Side-chain preferences of a minibinder against a GUN4 domain-containing protein

Target, a GUN4 domain-containing protein from Cyanophyceae: MFQNLETLLKAGKWRNADLETWNLMLKLTKREQEGWLRLEDVKNFPRQELRKMDQLWVKYSNGKFGFSVQKQIWLELGGKLDGEYDWNTFTKLGDRVGWRKNGDWLSYNSYTFSTNALSGHLPADRMVGSDYSFLFSRL

Starting binder, 78 residues: VDDITAAVAEDFRRFLIARAMDSGEARNTLDKLREGRLDDPAVRAELEEMAREFLRDIFPGAEDLDERARRLIRLLRR

Structure prediction before any mutation:
């Protein structure tokens, strides 16, 4: 399941690796046709598979990218893992990891798909802010 | 049964962010929504169309999509 993701990360193909990560998340939740995750899909996300994807991102980015890097930044900003809405902390996360610049959320094509990006920049923002509290609790 | 709930409205936000990230579709609408600026008729019209598409996906075969979409968008306002 994760062999293609690992190949892309090892080759430094960051955009393709990010797209594969999202495709895997949709596959793992049976949401490929819909193209988005429901709240219940985030809350019940398979923990072992999430951790595996994160381990691959961390390994091949030398600790620069990965859900666990984003989780650590979220916690440093005072983020909770309780599923409660926290727009202020989410916008600070976005600023810190480079999902947001000058108060504007970046379009996907404006992301930096290289190790020159800010720490935690990838995987890309795909969720509403409260979802990250749930997703990070699954790590 | 009232099937247009706050939880459905949050799922609509997930739908919108996925569309903006995949293809750039609805990007301006998503930005205006995140800013709380739904007073632009063009933004509201685009939101209503996307809400109908979303509701067709989560309630297959549902009727009254125009009314349901309007109810959904009212829940997005604070």
């Amino acid at each position: 399941m994760f062999q293609n993701l690992e190949t892309l990360l090892k080759a430094g193909k960051w955009r393709n690796a990010d797209l594969e990560t999202w495709n895997l998340m949709l596959k793992l939740t049976k949401r490929e046709q819909e193209g988005w995750l429901r709240l219940e899909d985030v809350k019940n996300f398979p923990r072992q598979e999430l951790r595996k994807m994160d381990q691959l991102w961390v390994k091949y980015s030398n600790g620069k990218f990965g859900f666990s890097v984003q989780k650590q930044i979220w916690l440093e900003l005072g983020g909770k893992l309780d599923g409660e809405y926290d727009w202020n902390t989410f916008t600070k996360l976005g600023d810190r990891v480079g999902w947001r610049k000058n108060g504007d959320w970046l379009s996907y094509n404006s992301y930096t798909f290289s190790t020159n990006a800010l720490s935690g920049h990838l995987p890309a923002d795909r969720m509403v802010g409260s979802d990250y509290s749930f997703l990070f609790s699954r790590l | 049964v009232d099937d247009i709930t706050a939880a459905v409205a949050e799922d609509f936000r997930r739908f919108l962010i996925a569309r903006a990230m995949d293809s750039g579709e609805a990007r301006n609408t998503l930005d205006k929504l995140r800013e709380g600026r739904l007073d632009d008729p063009a933004v509201r019209a685009e939101l209503e169309e996307m809400a109908r598409e979303f509701l067709r996906d989560i309630f297959p075969g549902a009727e009254d999509l125009d009314e349901r979409a309007r109810r959904l968008i009212r829940l997005l306002r604070r």

The target site combines aromatic residues (Trp36, Trp87, Trp105, Tyr108), a nonpolar stretch (Met127, Val128) and charged groups (Arg38, Asp125, Arg126, Asp131), many of them in loops. The binder meets it mainly with its first two helices. None of these binders has been made or assayed, so all structures and outcomes are computed. Every mutation below is in the binder, and each design is compared with the current lead, initially the starting sequence.

1. The first design has tyrosine in place of Phe15, which lies against target Trp36 from helix 1, and isoleucine in place of the terminal Arg78, which grazes target Tyr85. Predicted affinity is lower, and the mutations are dropped. The complex cannot be modelled reliably, so neither can be singled out.

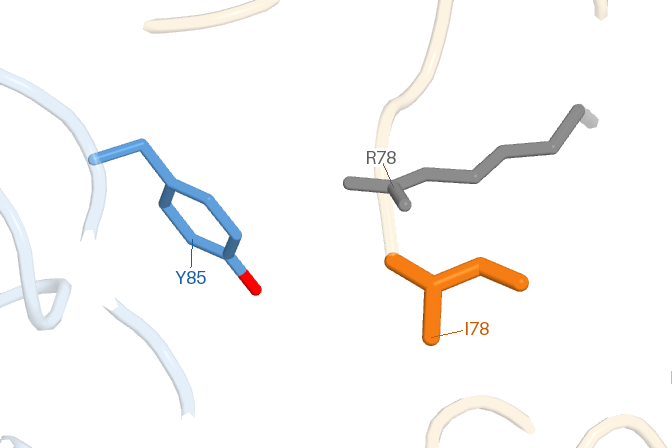
Isoleucine in place of Arg78 near target Tyr85, overlaid on the earlier pose, with the old side chain gray, the new one orange and the target blue. Each close-up shows one of several predicted models, with close polar atoms joined by dashes; only those that persist from model to model count as bonds in the text.

2. Glutamate goes in place of Ala7, which has no stable contact, and isoleucine in place of Arg34, which lies on target Trp87 and Trp105 from helix 2 and pairs with target Asp125. This design ranks higher and becomes the current lead. Neither new residue holds the target, but the binder shifts: its Arg27 takes over the Asp125 salt bridge and hydrogen-bonds to the target Met127 backbone, while its Glu35 no longer sits by the like-charged target Asp104. The rearrangement may explain the gain.

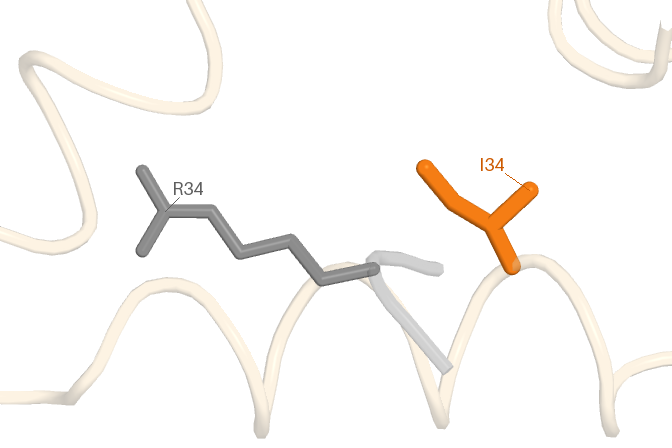
Isoleucine in place of Arg34, with the old binder overlaid on the new pose and no target residue near enough to draw.

3. Serine is put in place of Met21, a loop residue touching target Tyr108 and Arg126. The modelled interaction gets weaker. Serine keeps neither contact, probably because it is too short, and the salt bridge from binder Asp22 to target Arg126 also disappears. Methionine stays.

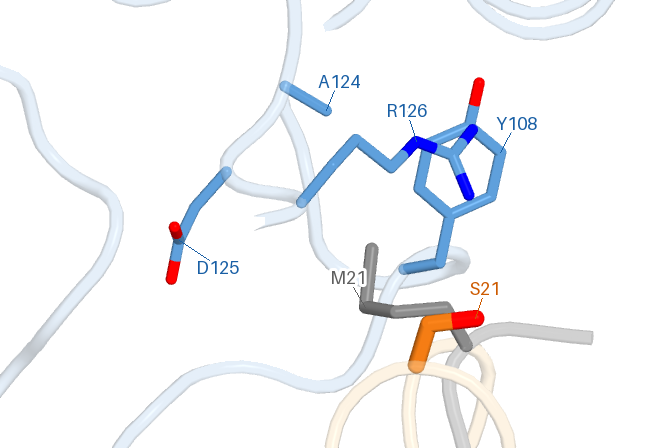
Serine in place of Met21, with target Tyr108, Asp125 and Arg126.

4. Tyrosine in place of Phe15, beside target Trp36, is now tried alone. It ranks lower and is set aside. The ring still meets Trp36, so the contacts do not show why the added hydroxyl costs anything.

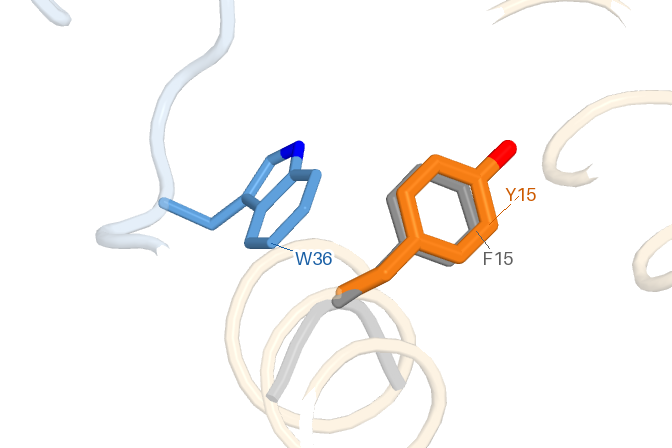
Tyrosine in place of Phe15 beside target Trp36.

5. This design has lysine in place of Arg27, which engages target Trp105, Asp125 and the Met127 backbone, and leucine in place of Phe54, which touches target Trp36 from helix 3. Predicted affinity is much lower, although both replacements keep those contacts. Flat guanidinium and phenyl groups may suit the tryptophans better, but the mutations are not separated. Both are discarded.

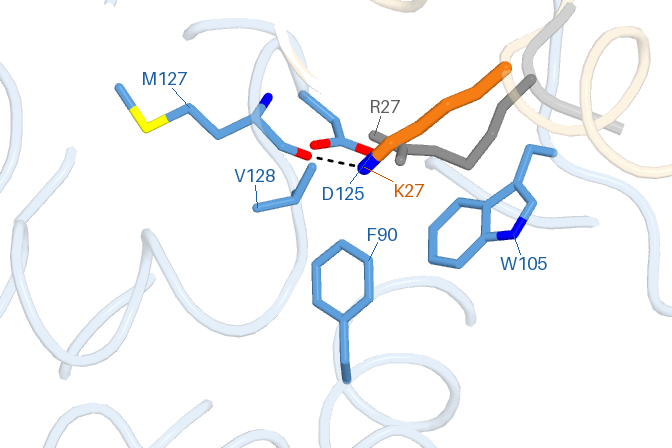
Lysine in place of Arg27, with target Trp105, Asp125 and Met127.

6. Asparagine is introduced in place of Ala18, a helix 1 residue resting on target Trp36. The modelled interaction gets much weaker, and alanine is retained. Asparagine also reaches target Trp22, but the binder loses the Asp22 salt bridge and the Arg27 backbone hydrogen bond. A larger side chain here probably disturbs how the binder sits.

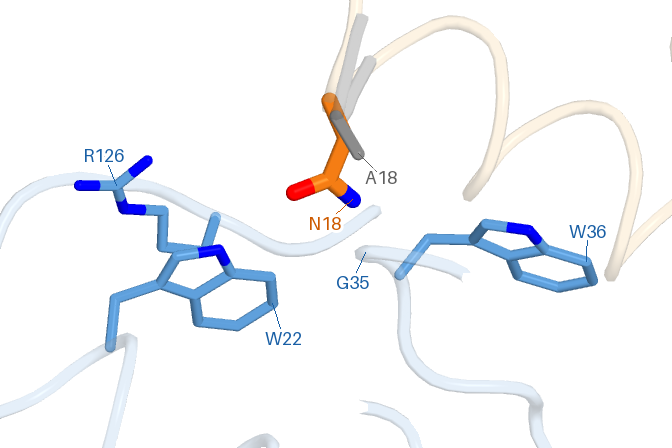
Asparagine in place of Ala18, with target Trp22, Gly35 and Trp36.

7. In helix 3, glutamate goes in place of Asp57, which makes no lasting contact. Predicted affinity is higher, making this the current lead. Glutamate hydrogen-bonds to target Trp36, plausibly because its extra methylene supplies the reach. Binder Arg77 and Arg78 also engage target Tyr85, while binder Asp22 gives up its salt bridge and touches target Ser107.

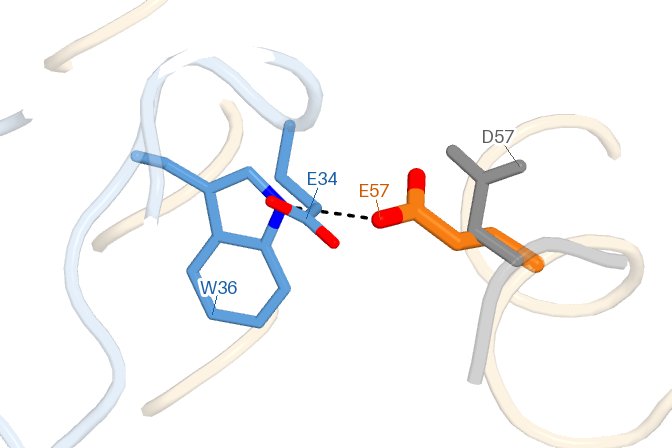
Glutamate in place of Asp57, with target Glu34 and Trp36.

8. Phenylalanine in place of Arg14 accompanies leucine in place of Ala18, beside target Trp36. The arginine spans target Trp36, Arg38, Leu39 and Val128 and forms a salt bridge with target Asp131. The design ranks far lower and is dropped, with no dependable placement on the target. Lost charge at 14 or crowding at 18 could be responsible.

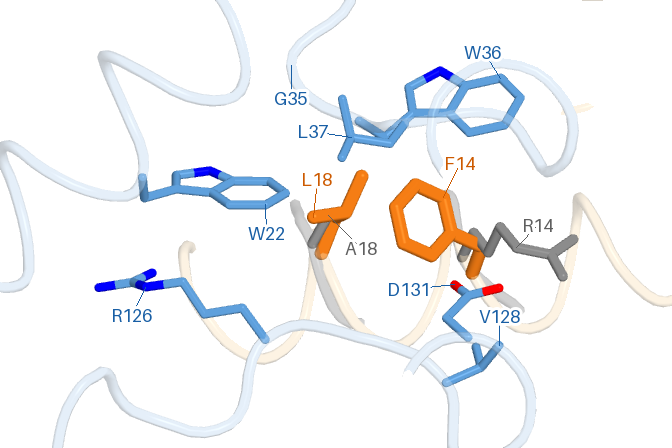
Phenylalanine in place of Arg14 and leucine in place of Ala18, overlaid on the earlier pose near target Trp36 and Asp131.

9. Threonine is tried in place of Glu57, the hydrogen-bond partner of target Trp36. Predicted affinity is far lower, so glutamate remains. Like aspartate, threonine seems too short to reach the target. The binder also loses its terminal contacts with target Tyr85 and the hydrogen bond from its Asp31 to target Trp105.

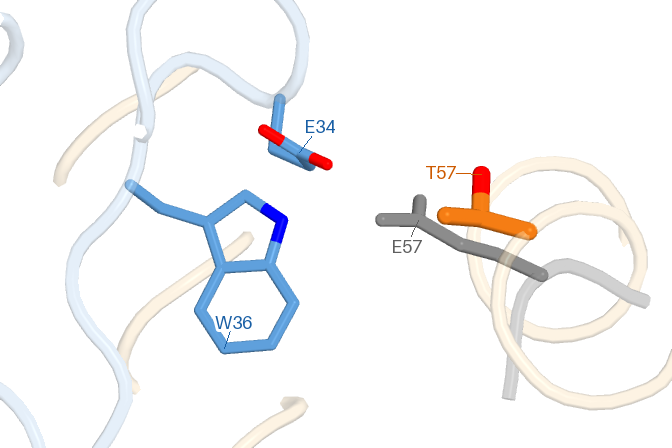
Threonine in place of Glu57, with target Glu34 and Trp36.

10. Here glutamine is in place of Arg14, the partner of target Asp131, and lysine in place of Glu25, which touches target Ser107 from helix 2. The modelled interaction gets far weaker, the binding geometry is uncertain, and the lead is unchanged. Neutral glutamine cannot form the salt bridge, though the charge reversal at 25 may also contribute.

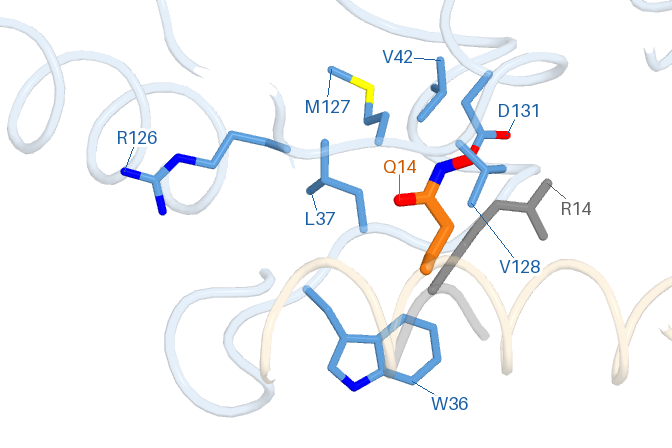
Glutamine in place of Arg14, with target Trp36, Val128 and Asp131.

11. Glutamate goes in place of Asp11, which touches target Trp36 and Arg38 and hydrogen-bonds to the target Leu39 backbone, and leucine in place of Lys32, which has no stable contact. The pair ranks much lower and is not kept. Glutamate preserves the local contacts and leucine makes none. The binder's tail releases target Tyr85 and Trp87, but neither mutation obviously explains this.

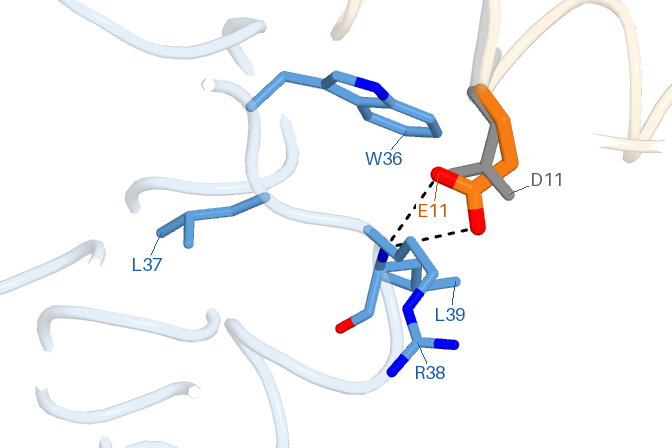
Glutamate in place of Asp11, with target Trp36, Arg38 and Leu39.

12. Helix 1 receives aspartate in place of Arg14, which pairs with target Asp131, and proline in place of Ala18, against target Trp36. Predicted affinity is much lower, no trustworthy complex emerges, and both are rejected. Aspartate would be expected to repel Asp131, and proline to disrupt the helix.

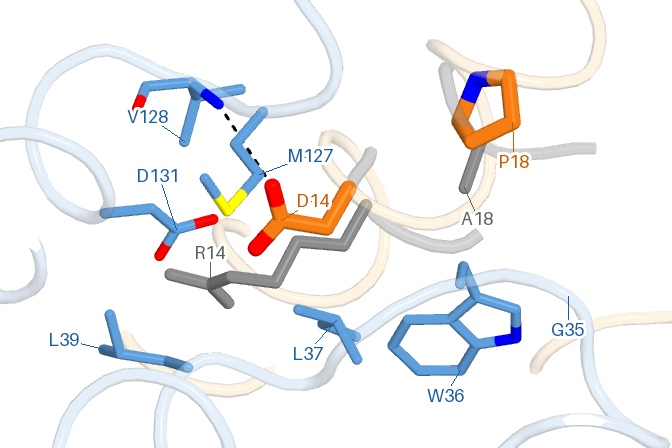
Aspartate in place of Arg14 and proline in place of Ala18, with target Trp36 and Asp131.

13. Isoleucine in place of Arg13, which touches target Val128, is combined with tryptophan in place of Asn28, which contacts target Asp104 and Trp105 and hydrogen-bonds to the latter's backbone. The design ranks far lower and is abandoned. Its orientation is unresolved, so loss of the small amide at 28 is only a candidate cause.

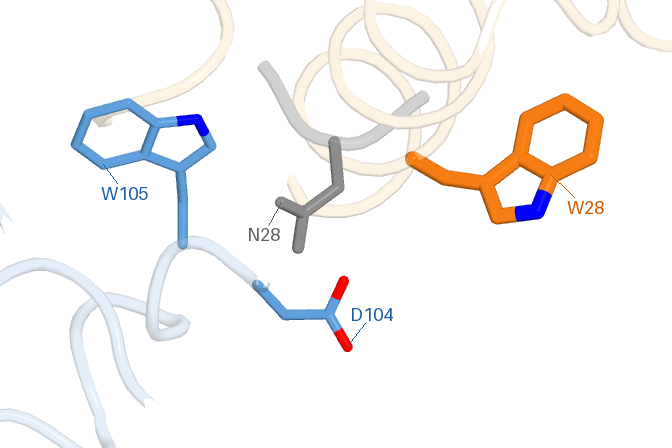
Tryptophan in place of Asn28, overlaid on the earlier pose beside target Asp104 and Trp105.

14. Helix 2 takes valine in place of Glu25, next to target Ser107, and methionine in place of Asp31, which hydrogen-bonds to target Trp105. The modelled interaction gets much weaker, and the lead stands. Valine loses contact, whereas methionine nestles among target Trp87, Phe90, Trp105 and Val128. The binder shifts, and its Arg14 leaves target Arg38 and Val128. The added nonpolar contact apparently cannot offset these losses.

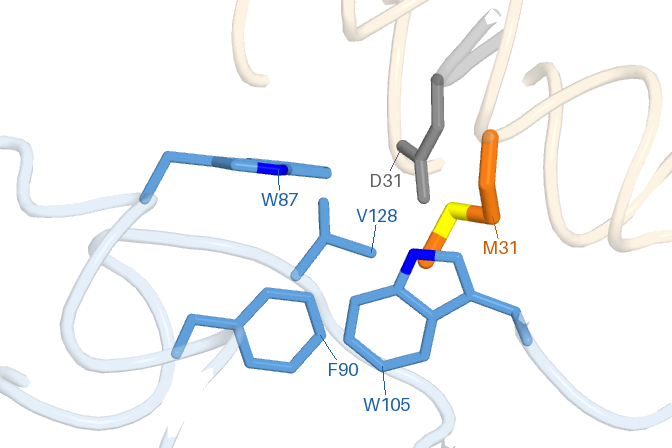
Methionine in place of Asp31 among target Trp87, Phe90, Trp105 and Val128, with the old binder overlaid on the new pose.

15. This design has tyrosine in place of Phe15, against target Trp36, and arginine in place of Ile34, which makes no stable contact. The modelled interaction gets stronger, and both mutations enter the current lead. Tyrosine keeps Trp36, and arginine reaches target Trp87. Binder Ile17 gains target Arg126 and Met127, and binder Arg19 gains target Glu34, while binder Asp11 releases target Arg38 and Leu39. Since tyrosine alone ranked lower in design 4, the benefit may come from arginine or depend on the surrounding sequence.

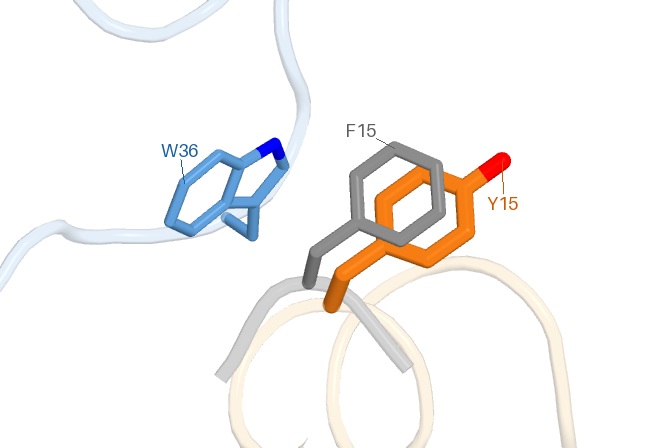
Tyrosine in place of Phe15 against target Trp36.

16. Asparagine goes in place of Ala18, now touching target Trp22 and Trp36, and lysine in place of Asn28, which hydrogen-bonds to the target Trp105 backbone. Predicted affinity is far lower, with no reliable binding mode, and neither is carried forward. Asparagine at 18 was already costly in design 6, so the lysine's effect is unclear.

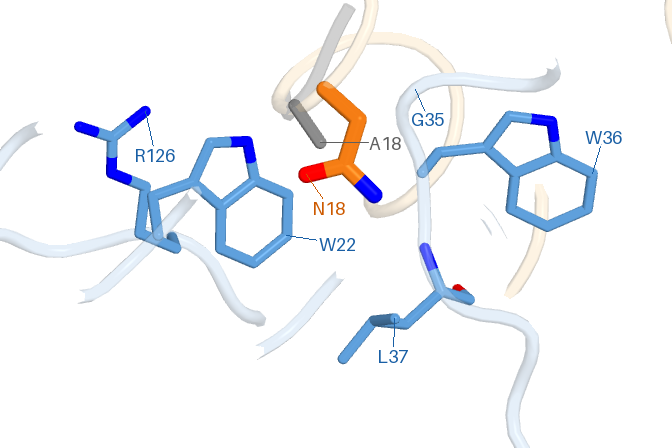
Asparagine in place of Ala18, with target Trp22 and Trp36.

17. Aspartate in place of Glu10, which touches target Val128, comes with leucine in place of Asn28, the partner of target Trp105. The design ranks much lower and is discarded. Aspartate only brushes Val128, leucine loses contact, and the shifted binder's Arg14 leaves target Trp36. Both the shorter reach and the missing amide could matter.

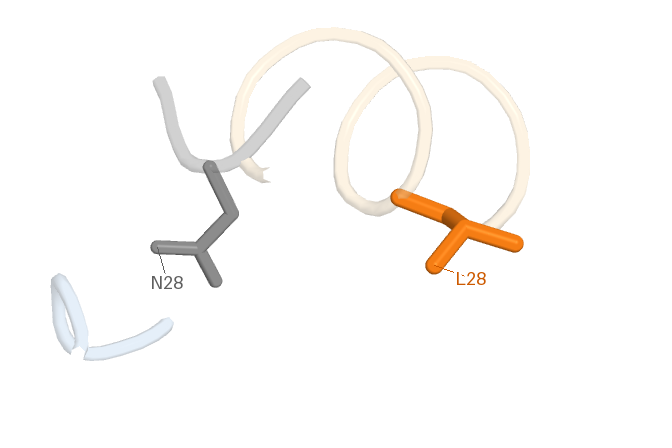
Leucine in place of Asn28, with the old binder overlaid on the new pose and no target residue within drawing range.

18. Isoleucine is put in place of Glu10, beside target Val128, and valine in place of Glu57, which now only skims target Glu34 and Trp36. The modelled interaction gets far weaker, so both glutamates stay. The complex is too uncertain to interpret, although the result fits a preference for a long polar side chain at 57.

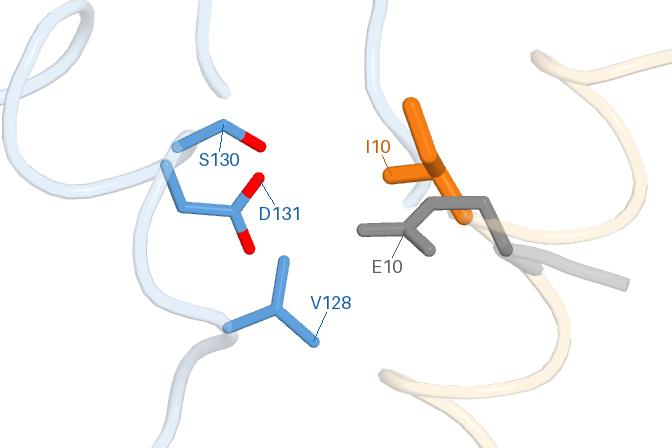
Isoleucine in place of Glu10, with target Val128, Ser130 and Asp131.

19. The single mutation here is isoleucine in place of Ala18, against target Trp22 and Trp36. Predicted affinity is much lower, the binder cannot be placed with confidence, and alanine is kept. Because nonpolar isoleucine and polar asparagine each cost heavily alone, size is the likely constraint.

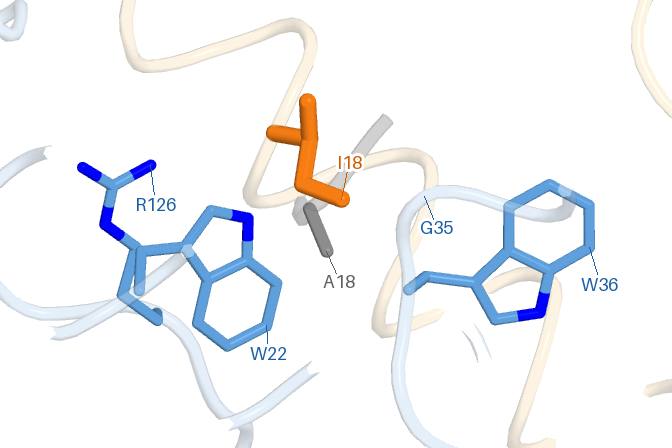
Isoleucine in place of Ala18, with target Trp22, Gly35 and Trp36.

Design 15 is the best overall. It ranks far higher than the start, has a confidently predicted interface, and differs by Glu7, Tyr15 and Glu57, with Arg34 restored.

Its sequence is: VDDITAEVAEDFRRYLIARAMDSGEARNTLDKLREGRLDDPAVRAELEEMAREFLREIFPGAEDLDERARRLIRLLRR

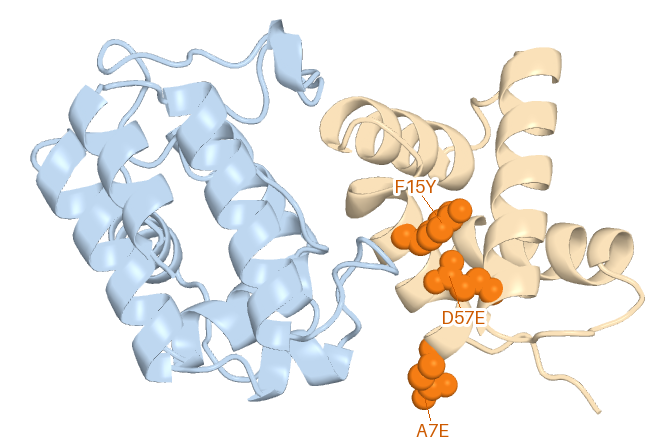
The final complex, with the target pale blue, the binder pale orange and side chains that differ from the start as orange spheres.

The predictions favor a binder that surrounds target Trp36, with aromatic rings at binder positions 15 and 54, a small alanine at 18 and a long glutamate at 57. They also favor arginines at 14 and 27, which pair with target Asp131 and Asp125 while lying against nearby nonpolar residues. Binder Asn28 and Asp31 supply hydrogen bonds to target Trp105, and Ile17 covers target Arg126 to Val128. Support is most direct at positions 18 and 57, and for methionine over serine at 21. The other preferences rest largely on modelled contacts and paired mutations, and the choices at 15 and 34 appear to depend on context.

The predictions argue against enlarging position 18, shortening 21 or 57, removing the positive charge at 14, and exchanging the polar groups facing target Trp105 for hydrophobic ones. Neither a conservative mutation nor a broader contact surface guarantees higher predicted affinity at this site.